# Antibody Fv variants against a bacterial STAS domain-containing protein

Target, a bacterial STAS domain-containing protein: MLKITSHHDPVRQDRSLLIEGRLAGPWVEELRTYCRRTCDDQLPCTRIDLSGVTFIDMDGKLLLTQLWQQGMELLASGCLTRCLVEDITKGSRTIPEGRHGDGTTCSRRSGLSQ

Starting Fv, numbered sequentially along each chain: VH: QVQLQESGPGLVKPSETLSLTCTVSGFPINNGAWHWVRQAPGKGLEWLGVILKGGSTNYNTPFTSRLTISVDTSKNQFSLKLSSVTAADTAVYYCARSGLWPITHWGQGTLVTVSS VL: EIVLTQSPDFQSVTPKEKVTITCRASQSVSEDLHWYQQKPDQSPKLLIKHADILQSGIPSRFSGSGSGTDFTLTINSLEAEDAATYYCQQSYSGIDTFGQGTKLEIK

The predicted pose of the binder on its target:
């Protein structure tokens, strides 16, 4: 189950999306359809908050990549979702090794479909 | 309001490089996907390519060897270079923006004539 | 490459009549098919996005339908101002394509 909430920011004149639950299977298409029908040029969707996402499959990651490539900001606060956002936004860059979180690696041990 | 304005030479000689710039105002260029589309006189629309956030590009197949689209974030501009032009490249060139999927904003278009 | 074929290429129509324009894709584009209007010496204008969603500010006499490969733009009561060239466009494959266009003229 995926819950999608939009919030209108009257100062910024835009929308942010909050998604919660599983971005996987049929729920990936539900998010895509929601974006098609909710986001427009007069009140654009500029941010998507991933803090409530507990599981994401490959199709979900591809959708988030497309949204980011078209200008949407991806917001994350947990280890799972921060790793996902780094993978999407910085995946073509080599990240310097010496300073990443050794005791809490953001590996595919939590939430990602393999 | 998002506004797009094409600029560049209106006349280009055969075998040279056609170079255009699109200046974006009213919206940051890191928000959206940025397209070039052309229209030969009396003909239909022809999509040339797009540059996405992060610098990835997709080019229409006939143009992959001749087309370069690039962005200058500091000037809020993106550009087109089309090399080795011929008379067949004479067209009105539009820059355009899409957010999620469809192109929604278009420049006014600029005619580029390829002639010796 | 996904080829979009519009029909008809040209139509001369009487005001207040219903006009139907079709767009056929060479392979499925799901719902990622959009319709544009272009008047002489103007930039194209988006009318319908995602097959059937009317763009803000576009008159309700315009509507769209279809999914997959067969799509239709309908003008339910043609106005004189609707004389223009109409294009379909797909955004499904990441390499966009346009149909060849349909020119509408008023009798």
């Amino acid at each position: 189950m995926l819950k999608i909430t939009s919030h209108h920011d009257p100062v910024r004149q835009d929308r942010s999306l909050l998604i919660e639950g599983r971005l996987a299977g049929p729920w990936v298409e539900e998010l895509r359809t929601y974006c098609r029908r909710t986001c427009d040029d007069q009140l654009p969707c500029t941010r998507i908050d991933l803090s409530g996402v507990t599981f994401i499959d490959m199709d979900g990651k591809l959708l988030l990549t497309q949204l980011w490539q078209q200008g949407m900001e991806l917001l994350a606060s947990g280890c799972l979702t921060r790793c996902l956002v780094e993978d999407i936004t910085k995946g073509s860059r080599t990240i310097p090794e010496g300073r990443h979180g050794d005791g809490t690696t953001c590996s595919r041990r939590s939430g990602l479909s393999q | 309001q998002v506004q797009l304005q094409e600029s560049g030479p209106g006349l280009v000689k055969p075998s040279e490089t056609l170079s255009l710039t699109c200046t974006v105002s009213g919206f940051p260029i890191n928000n959206g996907a940025w397209h070039w589309v052309r229209q030969a006189p009396g003909k239909g629309l022809e999509w040339l390519g797009v540059i996405l956030k992060g610098g990835s590009t997709n080019y229409n197949t006939p143009f992959t060897s001749r087309l370069t689209i690039s962005v200058d974030t500091s000037k809020n501009q993106f550009s087109l270079k089309l090399s080795s032009v011929t008379a067949a490249d004479t067209a009105v060139y539009y820059c355009a923006r899409s957010g999620l999927w469809p192109i929604t904003h278009w420049g006014q278009g600029t005619l580029v004539t390829v002639s010796s | 490459e996904i080829v979009l074929t519009q029909s008809p290429d040209f139509q001369s129509v009487t005001p207040k009549e219903k006009v139907t324009i079709t767009c056929r894709a060479s392979q499925s584009v799901s719902e990622d098919l959009h319709w544009y209007q272009q008047k002489p010496d103007q930039s194209p204008k988006l009318l319908i996005k995602h097959a059937d969603i009317l763009q803000s500010g576009i008159p309700s006499r315009f509507s769209g339908s279809g999914s997959g490969t067969d799509f239709t733009l309908t003008i339910n009561s043609l106005e004189a101002e609707d004389a223009a060239t109409y294009y379909c466009q797909q955004s499904y494959s990441g390499i966009d394509t346009f149909g060849q266009g349909t020119k509408l003229e008023i009798k």

All complexes described here are computed models, and their binding outcomes are predicted rather than measured.

## Heavy-chain loops near target Q69 and Q70

Round 1. With heavy K53->H, predicted binding holds steady. Like lysine, histidine rests against target W68 and Q69, and it also reaches G71. The hydrogen bond to target Q69 persists, plausibly because it joins two backbones. The starting design remains the parent sequence.

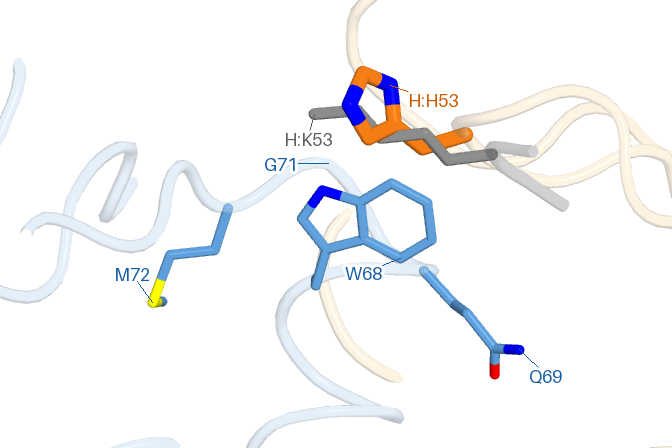
Heavy K53->H (old side chain gray, new orange) beside target W68, Q69, G71 and M72 (blue). Here and below, any dashes link polar atoms that lie close in one sampled model; the text goes by what most predictions agree on, which may be fewer bonds.

Round 2. It would seem that heavy G32->M + heavy S56->R + heavy W101->E + light D52->N leaves predicted affinity where it was. In a shifted pose, heavy M32 meets target P44 and T46, heavy R56 hydrogen-bonds to the target W68 backbone, and heavy E101 lies against target C39 to D41. These gains may offset the loss of the light D52 salt bridge to target R37 and of heavy K53's hold on target W68 and Q69.

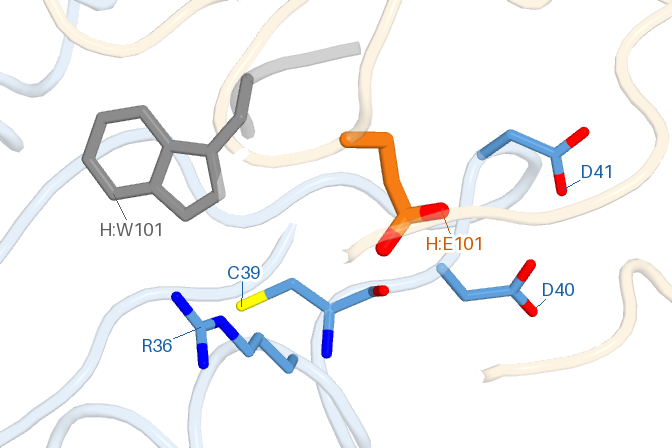
Heavy W101->E near target R36, C39, D40 and D41, with the old binder overlaid on the new pose.

Round 3. Once heavy G32->Y is introduced, the Fv is predicted to bind neither more tightly nor more weakly. Tyrosine contacts target D41 and P44 and hydrogen-bonds to the D41 backbone. The pose moves, however, and heavy K53 leaves target W68 and Q69, suggesting an even trade.

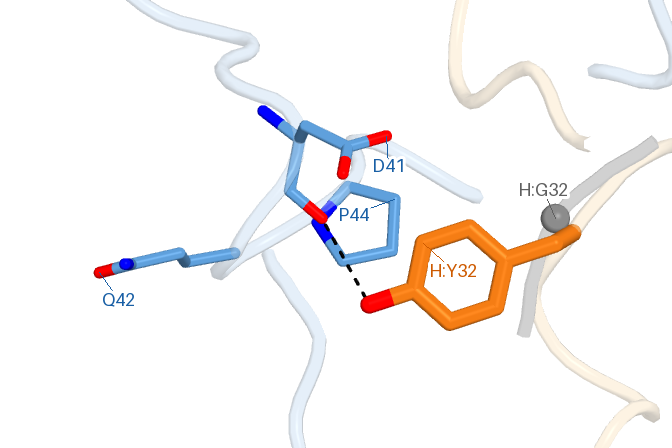
Heavy G32->Y near target D41, Q42 and P44, with the old binder overlaid on the new pose.

Round 4. With heavy A33->Y + heavy W101->Y + light S30->E, predicted binding weakens. In the parent sequence, heavy W101 lies against target L63 and Q66, while the other two positions only graze the target. The variant cannot be placed reliably, so contacts do not explain the decline.

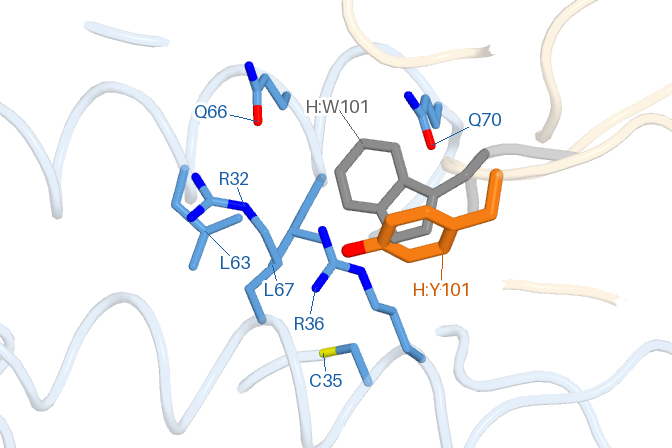
Heavy W101->Y, overlaid on the parent pose, near target R36, L63, Q66 and L67.

## CDR-H3 and the surrounding loops

Round 5. It would seem that heavy K53->F + heavy R97->K + heavy G99->L + light D52->P leaves computed affinity lower. Heavy L99 gains contact with target D40, D41 and P44, but heavy F53 sits at target T46 and G71 instead of W68 and Q69. Light P52 cannot form a salt bridge to target R37. These losses may outweigh the added packing.

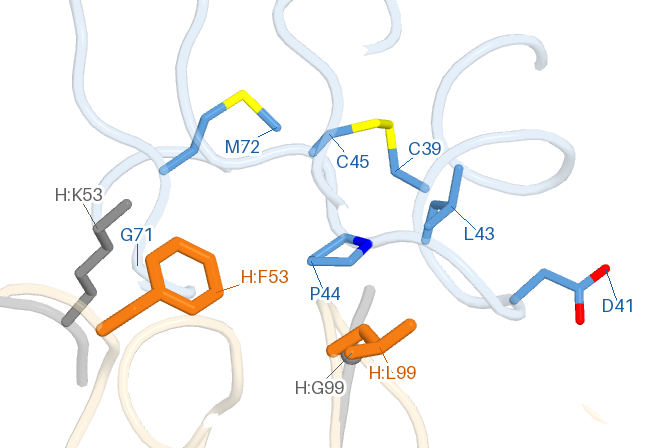
Heavy K53->F + heavy G99->L near target D41, P44 and G71, with the old binder overlaid on the new pose.

Round 6. Once heavy G54->K + heavy S56->T + heavy G99->D + light D32->L is introduced, the Fv becomes a weaker binder in the model. The pose shifts, and heavy D99 lies near target D41, where like charges probably repel. Light L32 gives up the salt bridge to target R36, although light D52 forms one instead.

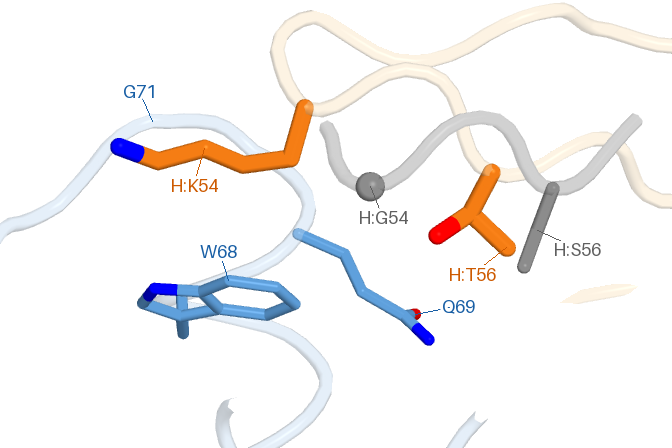
Heavy G54->K + heavy S56->T beside target W68, Q69 and G71.

Round 7. With heavy G54->Y + heavy G99->Y + light D32->Y + light K49->S, modelled binding weakens. The three tyrosines find partners, including target W68, P44 and R32 respectively. That may not repay the loss of light D32's salt bridge to target R36 and of heavy K53's contacts with target W68 and Q69.

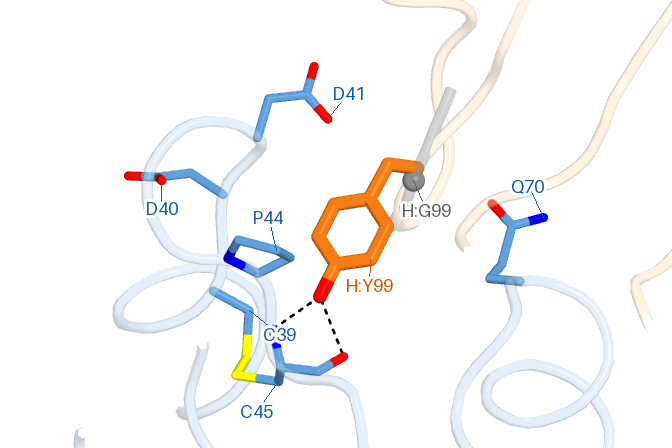
Heavy G99->Y among target C39, D40, P44 and C45.

Round 8. It would seem that heavy K53->R + heavy L100->I + light Y92->K leaves predicted affinity higher. Arginine keeps the lysine's contacts and, with its broader charged group, adds a salt bridge to target E73 and hydrogen bonds to the W68 and M72 backbones. Heavy I100 retains target C39, L67 and Q70 while exchanging M72 for C45. Light K92 makes no lasting contact. Individual contributions are unresolved, and all three edits enter the parent sequence.

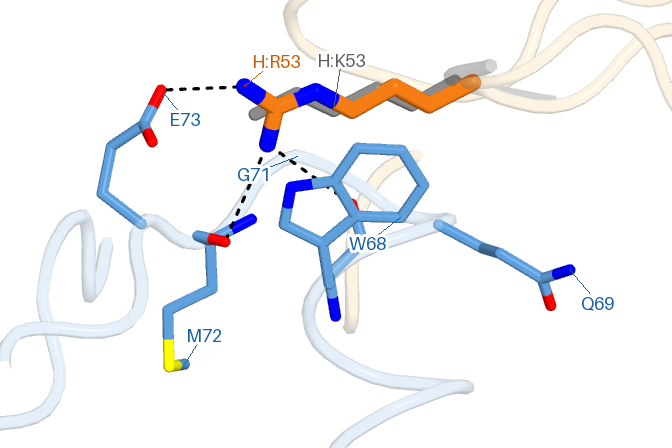
Heavy K53->R beside target W68, Q69, M72 and E73.

## CDR-L2 and the heavy-chain contact surface

Round 9. Once heavy G32->F + light D32->T + light K49->L + light D52->E is introduced, the Fv is predicted to be a much weaker binder. In the parent sequence, these light residues form salt bridges to target R36, D40 and R37 respectively. Removing two of the charges could be costly, but no dependable pose is available to confirm this.

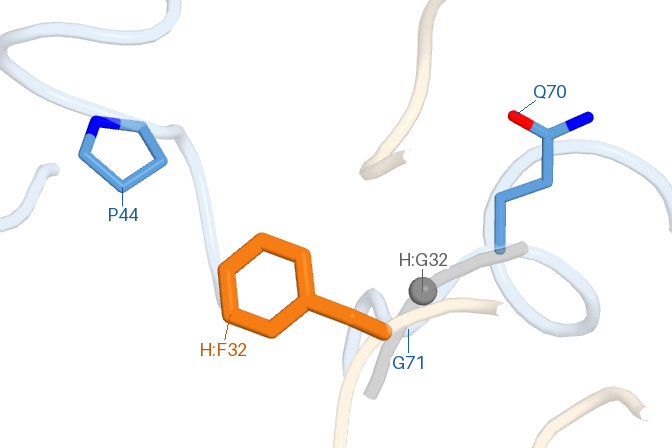
Heavy G32->F near target P44, Q70 and G71.

Round 10. With heavy G32->Y + heavy W101->M + light K49->V + light I53->W, predicted binding weakens sharply. Heavy W101 covers target D40, D41 and P44 in the current parent sequence, whereas methionine reaches only D40. The salt bridges from light K49 to target D40 and from light D52 to target R37 also disappear, probably adding to the loss.

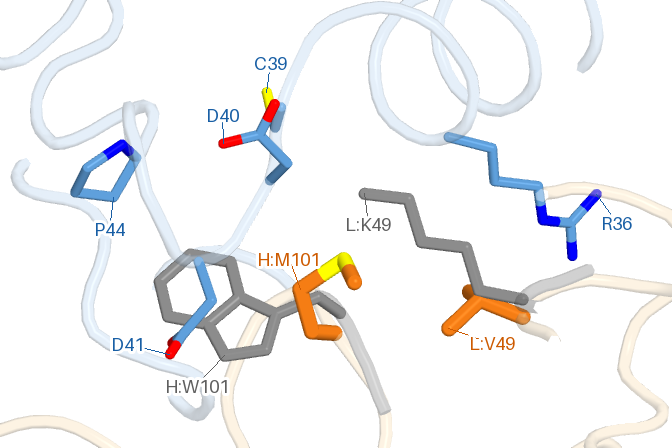
Heavy W101->M + light K49->V near target R36, D40, D41 and P44.

Round 11. It would seem that heavy R53->K + heavy G54->L + light D52->S + light S56->N leaves computed affinity far lower. Heavy L54 leans on target W68, but heavy K53 lacks arginine's salt bridge to target E73, and neutral light S52 releases target R37. Losing charge pairs on both chains may explain the drop.

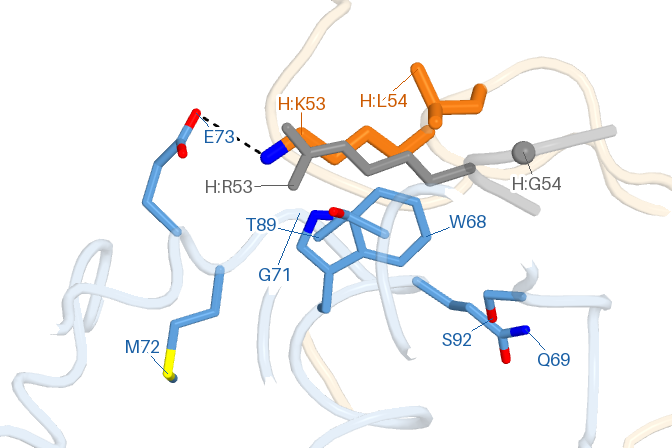
Heavy R53->K + heavy G54->L beside target W68, Q69, M72 and E73.

Round 12. Once heavy G54->A + heavy T104->V + light D52->T is introduced, the modelled Fv becomes a much weaker binder. Heavy A54 only brushes target W68, and heavy V104 preserves contact with target D41. The clearest loss is the salt bridge to target R37, although round 2 absorbs that loss in a different pose.

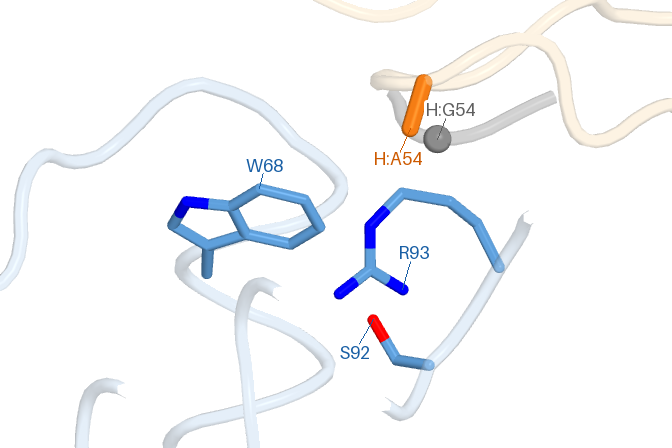
Heavy G54->A near target W68, S92 and R93.

Round 13. With heavy R53->G + heavy G99->S + heavy W101->N + light I53->W, predicted binding declines. Glycine removes the arginine's network around target W68 and E73. The pose shifts, separating heavy I100 from target L67 and breaking light E31's salt bridge to target R36. New hydrogen bonds to target R36, Q69 and Q70 apparently fail to compensate.

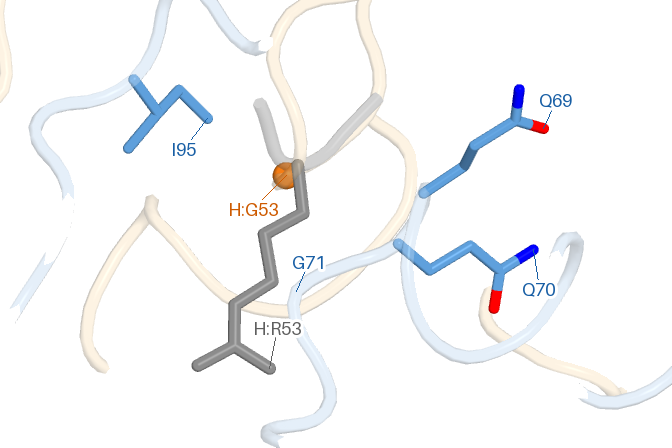
Heavy R53->G near target Q69, Q70, G71 and I95, with the old binder overlaid on the new pose.

Round 14. It would seem that heavy R53->M + heavy G54->Y + light I53->D leaves expected affinity far lower. Methionine lacks the charge that pairs with target E73, and aspartate replaces a hydrophobic side chain lying against target R37. The variant's placement is uncertain, so neither explanation can be checked.

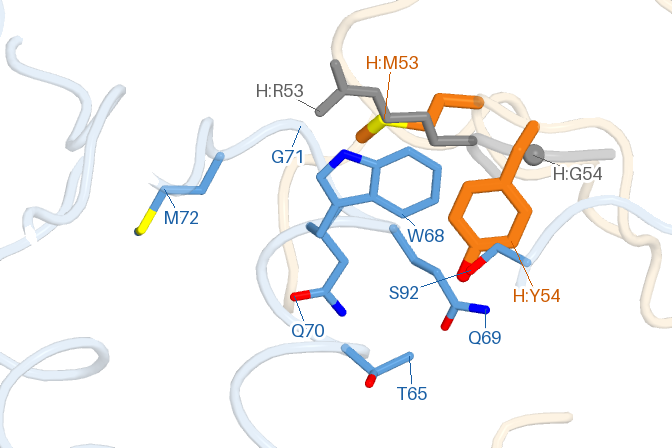
Heavy R53->M + heavy G54->Y, overlaid on the parent pose, near target W68, Q69 and M72.

## Heavy-chain positions facing target Q70 and G71

Round 15. Once heavy G99->Q is introduced, the Fv is predicted to be a tighter binder. Where glycine only skims target Q70, glutamine rests on target D41, and both heavy Q99 and I100 form backbone hydrogen bonds to target Q70. A neutral polar side chain plausibly suits this acidic neighbourhood. Heavy R53 loses its hydrogen bond to target W68, but the edit joins the parent sequence.

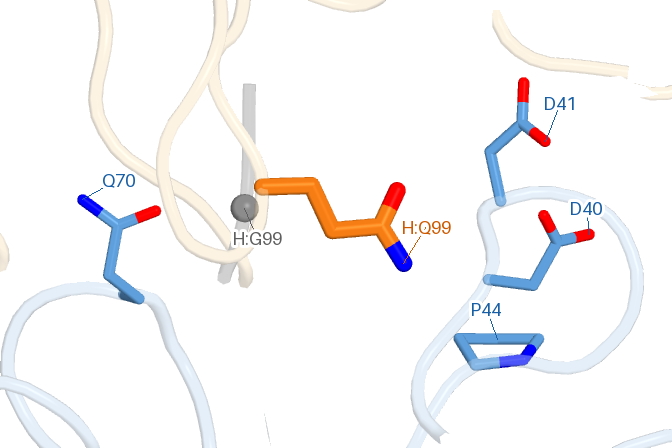
Heavy G99->Q among target D40, D41, P44 and Q70.

Round 16. With heavy I29->V + heavy N30->S + heavy R53->K + light G94->S, predicted binding improves. Heavy K53 keeps target W68 and Q69 but gives up M72 and E73, while heavy I100 gains packing against target Q70. The other edited residues make no persistent contact, so the interface does not clearly explain the gain. All four edits are carried forward.

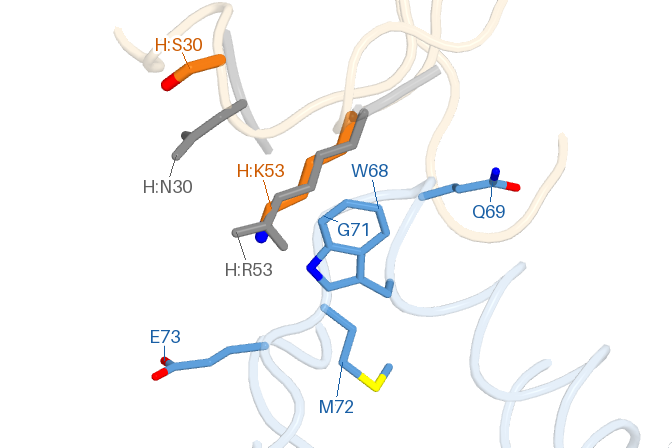
Heavy R53->K + heavy N30->S near target W68, Q69, G71 and E73.

## The whole interface

The round 16 variant ranks best overall, with a confidently modelled interface and far better predicted binding than the start. Its net edits are heavy I29->V + heavy N30->S + heavy G99->Q + heavy L100->I + light Y92->K + light G94->S.

Final Fv: VH: QVQLQESGPGLVKPSETLSLTCTVSGFPVSNGAWHWVRQAPGKGLEWLGVILKGGSTNYNTPFTSRLTISVDTSKNQFSLKLSSVTAADTAVYYCARSQIWPITHWGQGTLVTVSS VL: EIVLTQSPDFQSVTPKEKVTITCRASQSVSEDLHWYQQKPDQSPKLLIKHADILQSGIPSRFSGSGSGTDFTLTINSLEAEDAATYYCQQSKSSIDTFGQGTKLEIK

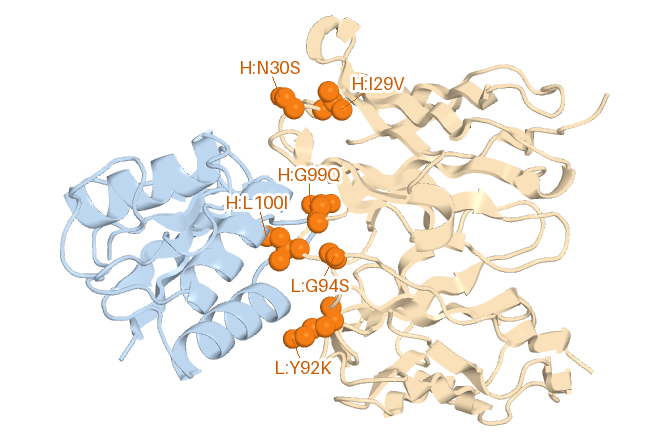
The final complex, with the target pale blue, the binder pale orange and side chains that differ from the start as orange spheres.

On the light chain, the predictions favor acidic E31 and D32 opposite target R36, and acidic light D52 opposite target R37. Light H50 and I53 lie against these arginines, while light K49 hydrogen-bonds to the target C39 backbone.

On the heavy chain, they favor neutral, polar Q99 beside target D41, the only improvement isolated to one edit. Hydrophobic heavy I100 and aromatic heavy W101 cover the helical surface around target L67 and Q70. Heavy position 53 accepts lysine, arginine or histidine, each contacting target W68 and Q69 and preserving the backbone hydrogen bond.

The predictions generally disfavor removing the charges of light D32, K49 or D52, replacing light I53, enlarging heavy G54, or placing an acid at heavy 99, although all these cautions come from combined edits. Added bulk appears to offer little when established contacts are lost with it.